Side-chain replacements in a nanobody against a glutamine amidotransferase domain

The target is a glutamine amidotransferase domain-containing protein from Actinomycetes, and the sequence used here may be just one domain of it.

Target sequence: MIPVAVTQRIVVDPVTGEIRLALDVRWARFLAAAGLIPVPLPLEAALARQVMRAAGCAGLLLTGGNDLGEVPERDELELSLLAAALARRLPVLGVCRGMQLILSAFGGVLQKVEGHVGVQHRLADGRVVNSYHNWGAVEAPREFTVTARHEGVVEAIRHRVAPVVGTMWHPERTDPFDPADLALFTELFRSSDESRHPGRGAWFAHGRPHVGPAEVPAGDRREDSA

The binder is a nanobody (VHH) with this starting sequence: QVQLVESGGALVQPGGSLRLSCAASGFTVRTSNMRWYRQAPGKEREWVAGIHGIFAIISYEDSVEGRFTISRDDARNTVYLQMNSLKPEDTAVYYCTKPKKDGSRKTTSEYWGQGTQVTVSS

Folding the sequences together gives this model.
């Protein structure tokens, strides 16, 4: 089985104020079903990169949880890991918040969306996916193709060149796990050494509709997450 | 007011090198999503490379990866595109861009420079 680095959400104990890292237990079940091993990362960027190297991680999974701007320390970690992964040509998959972080990193604009929390969306290919997000994009940055939409909101993206993919739905929360989601993870993370040094096409060429430009949302997210 | 001024375009032989510069004013490149585009005669504008935010997240269009290098000098508020191993197919007007912040759904919501001409021929 192949190790994949996994970012964690920050949880503050409501009684003690202690700060903990948390990962939904369904992630281990989902990743195992795709032949992958979760390697949870610490919050410190240098240590997180050391863990990735020591475990031989084949890629990076940016998980959901905390809204962007809510926990700046987590945002900074994940942006630094995304930069490092791109420089090393490591695969990256962003789920929900993780996709939003990828979009934002490339200048994508997030806006508040109605009717996307606790619901299901039918995609153009007929798939029904869960939705648990208050923020979305209506366009993607130039570097990405949009691979799924629902009522004008971007639900999935794929970088045109780098092995970077994002979905707004949570594959770990589906029971039974959707074979299409398992295939996506398997294809992205279980590919040969070529995925760490992409030559041509294995990660990028299967696809490819056009992309729209991106806008940056206004707003100060100084409402500190503690 | 946002201004972007490209320079460094020239006529070069195949296999040659050029460095393009994009001098920016009215905003800080260090915290921005900066991109290079090019437009060959009779073709649509195409994305070439990007450098994004304080972590300098970089990516390249497939045909230029390994030959072109995007960089920036935060102190001079300038973005560069080092172009090596130039081919006739690289002949184009090169533009530096920055996204607008207004949240528009428009497909071309970017500030554009005037461009600089690169011509690769013997």
């Amino acid at each position: 089985m192949i190790p994949v680095a996994v970012t964690q959400r920050i949880v503050v104990d409501p009684v003690t104020g202690e700060i903990r890292l948390a990962l939904d237990v369904r992630w281990a079940r989902f990743l195992a079903a795709a032949g992958l091993i979760p390697v949870p990362l610490p919050l410190e960027a240098a240590l997180a990169r050391q863990v990735m190297r020591a475990a031989g991680c084949a890629g990076l999974l940016l998980t959901g949880g905390n809204d962007l701007g809510e926990v700046p320390e987590r945002d900074e970690l994940e942006l630094s890991l995304l930069a490092a992964a791109l420089a090393r040509r490591l695969p990256v998959l962003g789920v929900c918040r993780g996709m939003q972080l990828i979009l934002s990193a490339f200048g994508g604009v997030l806006q508040k969306v109605e009717g996307h929390v606790g619901v299901q969306h039918r995609l153009a290919d007929g798939r029904v996916v869960n939705s648990y997000h208050n923020w979305g994009a209506v366009e993607a940055p130039r570097e990405f193709t949009v691979t799924a939409r629902h009522e004008g909101v971007v639900e999935a993206i794929r970088h045109r060149v780098a092995p970077v993919v994002g979905t707004m739905w949570h594959p770990e929360r589906t029971d039974p796990f959707d074979p299409a989601d398992l295939a996506l993870f398997t294809e992205l993370f279980r590919s040969s050494d070529e995925s760490r040094h992409p030559g041509r096409g294995a990660w990028f060429a299967h696809g490819r509709p056009h992309v729209g430009p991106a806008e940056v949302p206004a707003g100060d997210r100084r409402e500190d997450s503690a | 007011q946002v201004q972007l001024v490209e320079s460094g375009g020239a006529l070069v032989q195949p296999g040659g090198s050029l460095r393009l510069s994009c001098a920016a004013s009215g905003f800080t490149v260090r915290t921005s999503n900066m991109r290079w585009y090019r437009q060959a005669p009779g073709k649509e504008r195409e994305w070439v490379a990007g450098i994004h935010g304080i972590f300098a997240i970089i990516s390249y269009e497939d045909s230029v990866e390994g030959r072109f290098t995007i960089s920036r000098d935060d102190a001079r508020n300038t973005v560069y595109l080092q172009m090596n191993s130039l081919k006739p197919e690289d002949t184009a007007v090169y533009y530096c861009t920055k996204p607008k912040k207004d949240g528009s759904r428009k497909t071309t919501s970017e500030y554009w420079g005037q461009g600089t001409q690169v011509t690769v021929s013997s």

The site on the target combines a largely hydrophobic helical patch, including Leu79, Leu82, Ala83 and Phe106, with His159 on a strand and loops carrying Gly107, Val109, Glu139, Arg142 and Glu143. Numbering runs sequentially along each chain and follows no antibody scheme.

All structures, and all verdicts on whether binding strengthens, weakens or holds, are computed rather than measured. Each round makes replacements in the parent sequence, the best design so far, and is compared with it.

Q: Round 1 makes R35D in CDR1. What does reversing this charge do?

A: Predicted affinity falls. A long, positive side chain becomes short and negative, but neither the starting design nor the variant can be placed reliably on the target, so contacts cannot explain the result. The parent sequence stays.

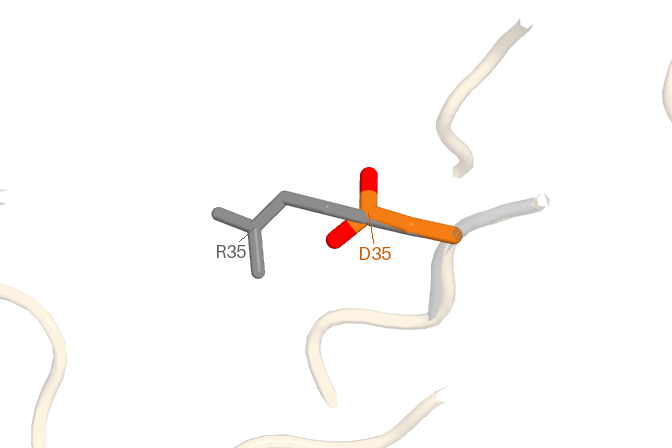
R35D is shown with the old side chain gray and the new one orange; target residues, blue in the close-ups, are too distant to be drawn here. Throughout, dashed lines are the polar contacts of just the one model drawn; only those that persist from model to model count as bonds in the text.

Q: Round 2 pairs T107V with S109A in CDR3. How does the nanobody fare without these hydroxyl groups?

A: Its predicted affinity falls, and both replacements are dropped. Valine and alanine cannot form side-chain hydrogen bonds, but with no dependable model of either complex, it is unknown whether any are lost.

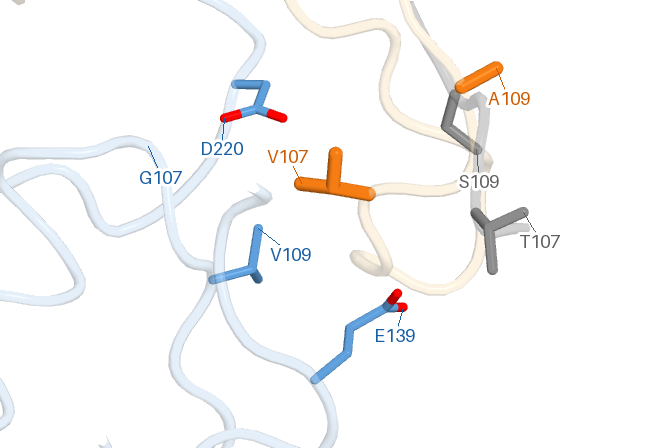
T107V and S109A are shown with target Gly107, Val109, Glu139 and Asp220.

Q: What follows from R35Q in CDR1 and H52F in CDR2 in round 3?

A: The result is a fall in predicted affinity. Glutamine removes a charge, and phenylalanine makes a polar ring nonpolar. The binding position remains uncertain, the two effects cannot be separated, and neither replacement is kept.

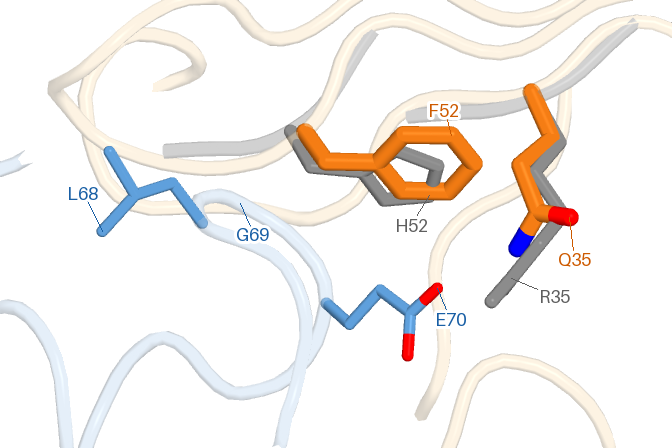
R35Q and H52F are shown with target Leu68, Gly69 and Glu70.

Q: Round 4 puts D102K and G103N into CDR3. What is the effect?

A: Predicted affinity falls, so the starting design remains the parent sequence. The pair reverses a charge and removes a flexible glycine, but there is again no trustworthy interface from which to read a cause.

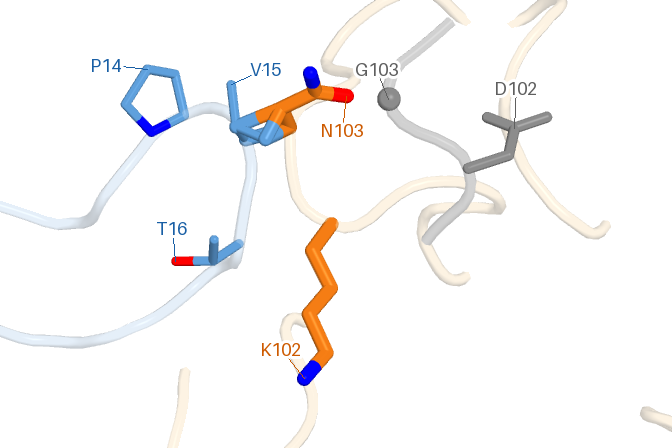
D102K and G103N are shown with target Pro14, Val15 and Thr16.

Q: Round 5 introduces tyrosines through F55Y in CDR2 and T107Y in CDR3. How does this variant compare?

A: Predicted affinity rises sharply, and the variant becomes the parent sequence. The nanobody now takes a well-defined position. Its Tyr55 rests against target Leu79 and Ser80, a part greasy, part polar surface that plausibly suits a ring bearing a hydroxyl. Its Tyr107 lies along target Gly107, Gly108, Glu139, Ala140 and Pro141 and hydrogen-bonds to the backbone of Val109. Because the tyrosines arrive together, this round credits neither alone.

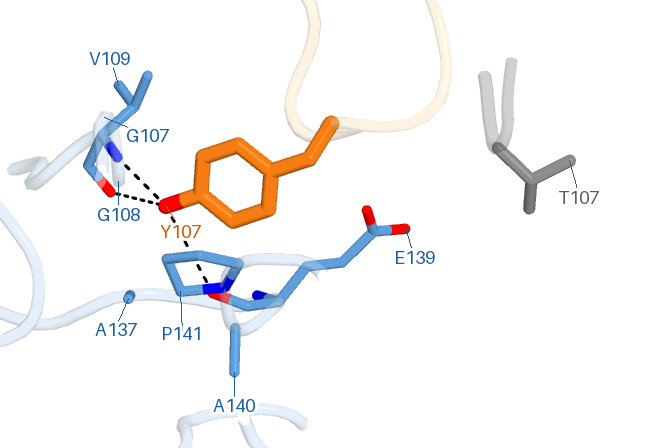
T107Y is shown with target residues including Gly107, Val109, Glu139 and Pro141.

Q: What happens in round 6, when R35L places a hydrophobic side chain in CDR1?

A: Predicted affinity falls steeply. In the parent sequence, binder Arg35 forms a salt bridge with target Glu143 and a hydrogen bond to the backbone of target Phe106. Leucine can do neither, which probably explains why the variant has no reliable placement. Arg35 stays.

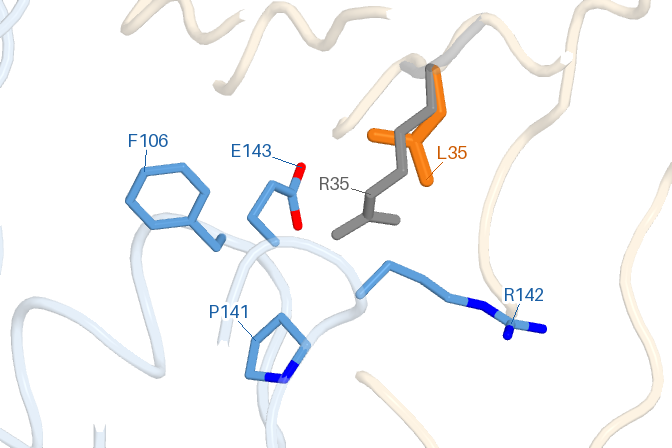
R35L, laid onto the parent's pose, is shown with target Phe106, Pro141, Arg142 and Glu143.

Q: Round 7 combines G103K with Y107T, a return to threonine, both in CDR3. Which way does the prediction move?

A: Predicted affinity rises, and both replacements carry forward. Binder position 103 makes no lasting target contact as glycine or lysine, and Thr107 keeps only the tyrosine's contact with target Glu139. The nanobody shifts, however: its Lys101 meets target Val109 and its Thr108 gains a backbone hydrogen bond to Glu139, while its Arg105 leaves target Val138.

The gain may come from this reseating of the loop, though either replacement could be responsible. Tyr107 is dispensable here, which suggests, without isolating it, that Tyr55 matters in round 5.

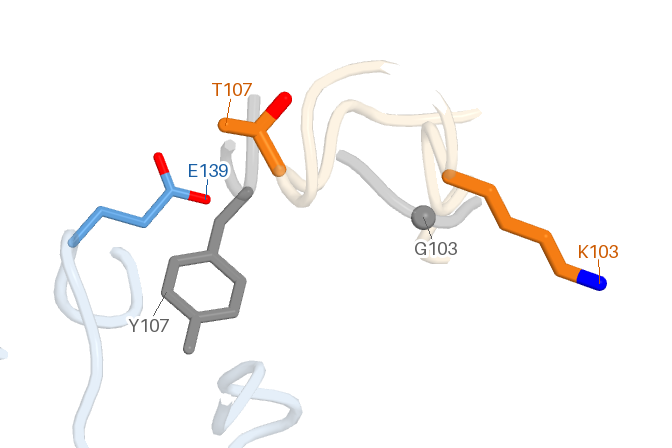
Y107T and G103K are shown with target Glu139.

Q: Round 8 shortens a CDR2 side chain with H52A. What results?

A: There is a large fall in predicted affinity. Binder His52 sits against target Phe106 and hydrogen-bonds to target Glu143. Alanine has neither a ring nor a polar group, and the complex can no longer be modelled with confidence, probably for lack of those interactions. His52 is retained.

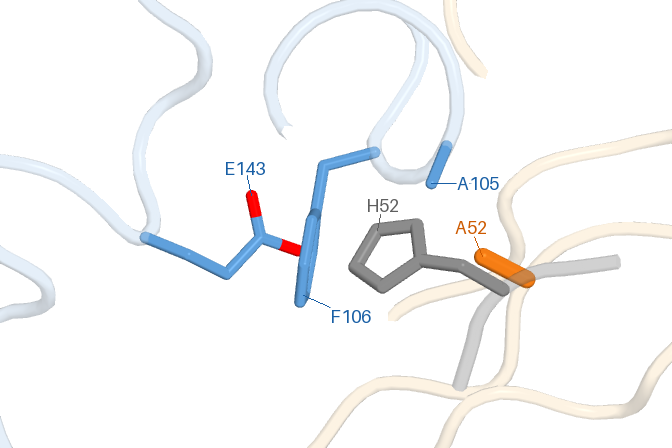
H52A is shown with target Ala105, Phe106 and Glu143.

Q: How does P99D in CDR3 fare in round 9?

A: Predicted affinity rises, and Asp99 joins the parent sequence. The proline has no persistent target contact, and the aspartate only grazes target Phe106 and Gly107. As the nanobody repositions, its Thr108 gains a hydrogen bond to the backbone of target Gly107, and its Glu110 forms a salt bridge with target Arg142. The benefit thus looks indirect: removing proline's backbone restraint may let CDR3 settle more favorably.

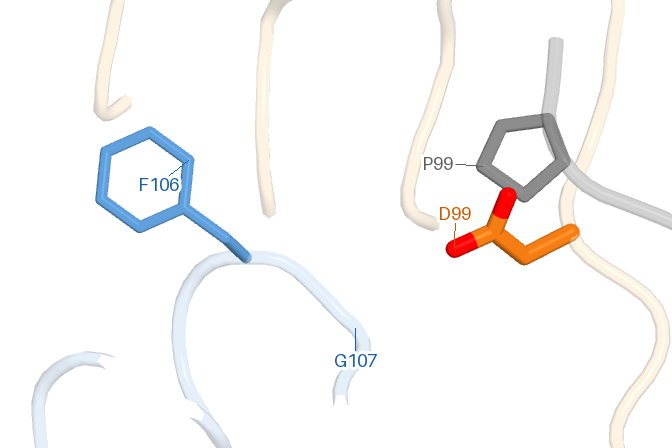
P99D is shown with target Phe106 and Gly107.

Q: Round 10 makes R35E in CDR1 and H52I in CDR2. What do they do together?

A: Predicted affinity falls far below that of the parent sequence, which stays. Binder Arg35 and His52 both engage target Phe106 and Glu143, whereas the variant has no clear binding position. Glutamate would likely repel Glu143, and isoleucine's side chain cannot hydrogen-bond to it, but each one's share of the loss is unknown.

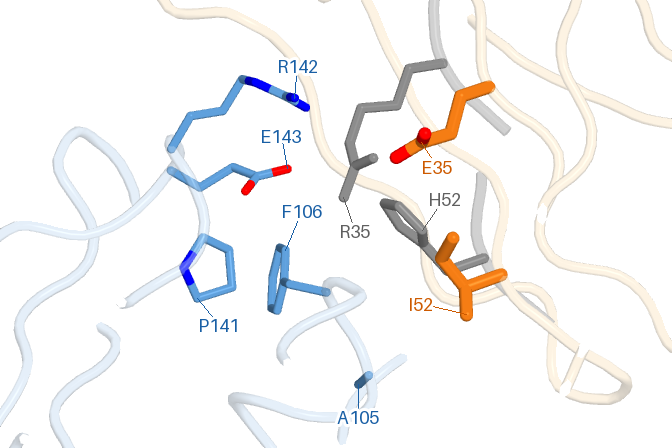
R35E and H52I are shown with target Ala105, Phe106, Pro141, Arg142 and Glu143.

Q: In round 11, CDR2 receives I54Q and I57M. What is the outcome?

A: Predicted affinity falls, and both isoleucines stay. Binder position 54 has no consistent target contact in either form. Binder Ile57 nestles against target Leu82, Ala83 and Phe106, and Met57 also reaches Leu79, Leu86 and Ala105 as the nanobody shifts. This wider contact does not explain the loss, which could stem from methionine's flexibility or from Gln54.

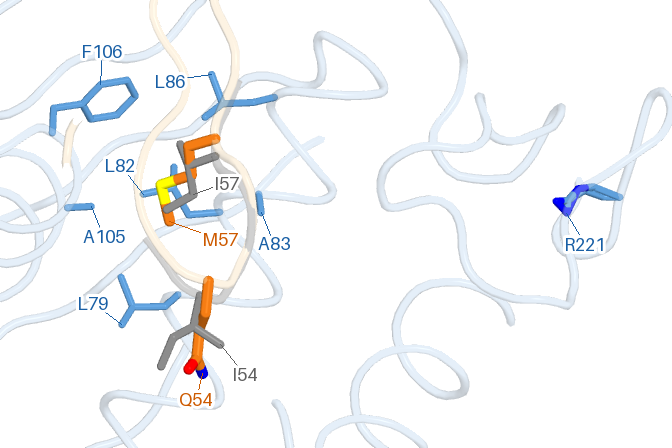
I57M and I54Q are shown with target residues including Leu79, Leu82, Ala83, Leu86 and Phe106.

Q: Round 12 exchanges one CDR2 ring for another with H52Y. How does tyrosine compare?

A: Predicted affinity falls sharply, so histidine stays. Like His52, Tyr52 touches target Phe106 and hydrogen-bonds to Glu143, and it also leans on that glutamate. But the nanobody moves. Although its Trp47 gains contact with target Arg142, its Arg35 loses close packing with Glu143, and its Ser59 and Thr108 lose their hydrogen bonds to target His159 and Glu139, respectively. The larger ring seems to preserve local contacts at the expense of others.

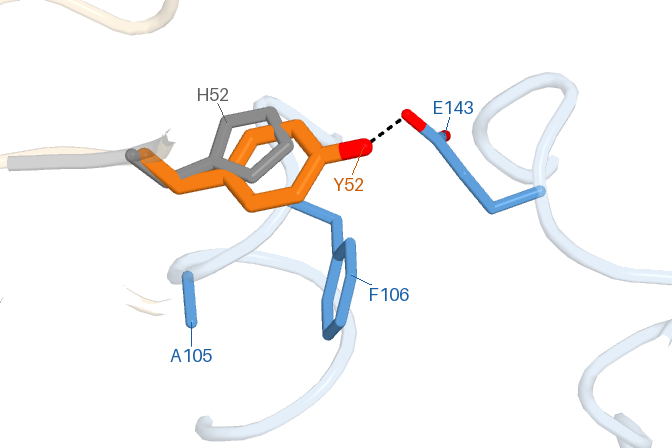
H52Y is shown with target Ala105, Phe106 and Glu143.

Q: What comes of R35K in CDR1 and S59T in CDR2 in round 13?

A: A large fall in predicted affinity follows, and neither is kept. Binder Lys35 preserves the salt bridge to target Glu143 but lacks arginine's contact with Arg142 and its hydrogen bond to the Phe106 backbone. Binder Thr59 keeps serine's hydrogen bond to target His159 and adds contact with Phe106. In the shifted complex, binder Tyr37 also loses its hydrogen bond to target Arg142. Charge alone may be insufficient at position 35, although Thr59 could contribute to the loss.

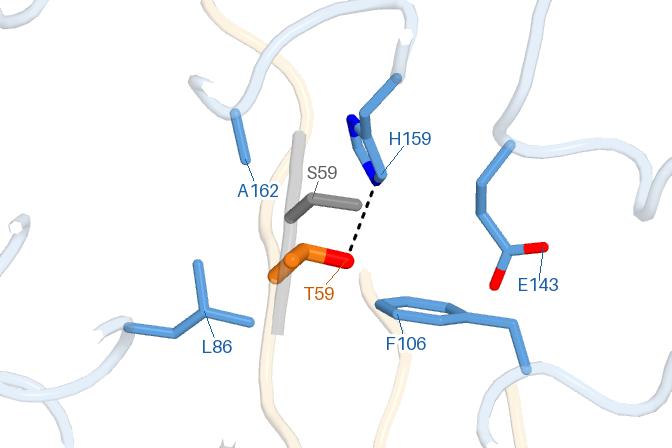
S59T is shown with target Leu86, Phe106, Glu143, His159 and Ala162.

Q: Round 14 makes Y55L in CDR2 and K106H in CDR3. How does the design respond?

A: Its predicted affinity falls steeply, and the parent sequence stays. Binder Tyr55 spans target Glu76, Leu79 and Ser80, while Leu55 misses Glu76, and the nanobody shifts. Binder His106 touches target Gln111, as lysine does. Losing tyrosine's reach along the helix is a plausible cause, but the replacements are not tested separately.

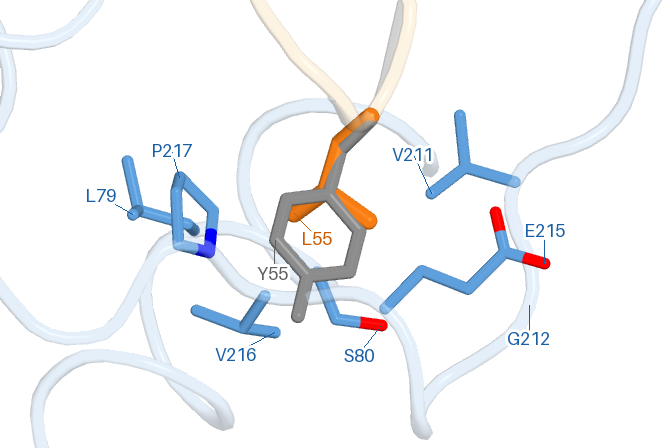
Y55L is shown with target residues including Leu79, Ser80, Val211 and Glu215.

The best design overall comes from round 9. It differs from the start by F55Y, P99D and G103K, and has far higher predicted affinity and a confidently modelled interface.

Final sequence: QVQLVESGGALVQPGGSLRLSCAASGFTVRTSNMRWYRQAPGKEREWVAGIHGIYAIISYEDSVEGRFTISRDDARNTVYLQMNSLKPEDTAVYYCTKDKKDKSRKTTSEYWGQGTQVTVSS

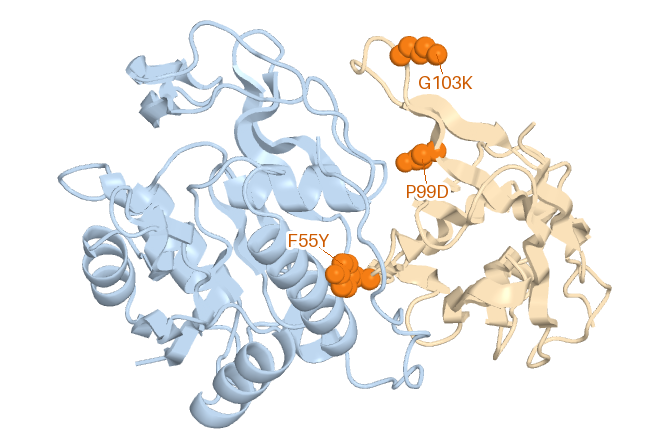
The whole final complex is shown with the target pale blue, the binder pale orange and the side chains that differ from the start as orange spheres.

Against this target, the predictions favor a binder that grips target Phe106 and Glu143 through Arg35 and His52. Arginine supplies both a positive charge and a hydrogen bond to the target backbone, and histidine a compact, polar ring. Against the helical patch, the favored binder residues are an aromatic Tyr55 and a branched, hydrophobic Ile57, with a small, polar Ser59 beside target His159, though this evidence comes from paired replacements.

In CDR3, the predictions favor aspartate over proline at 99, and Lys103 together with Thr107, apparently because the loop can then bring Lys101, Thr108 and Glu110 to the target. They argue against neutral or acidic residues at binder position 35, against tiny, bulkier or purely hydrophobic ones at 52, and against judging a side chain only by how much of the target it touches.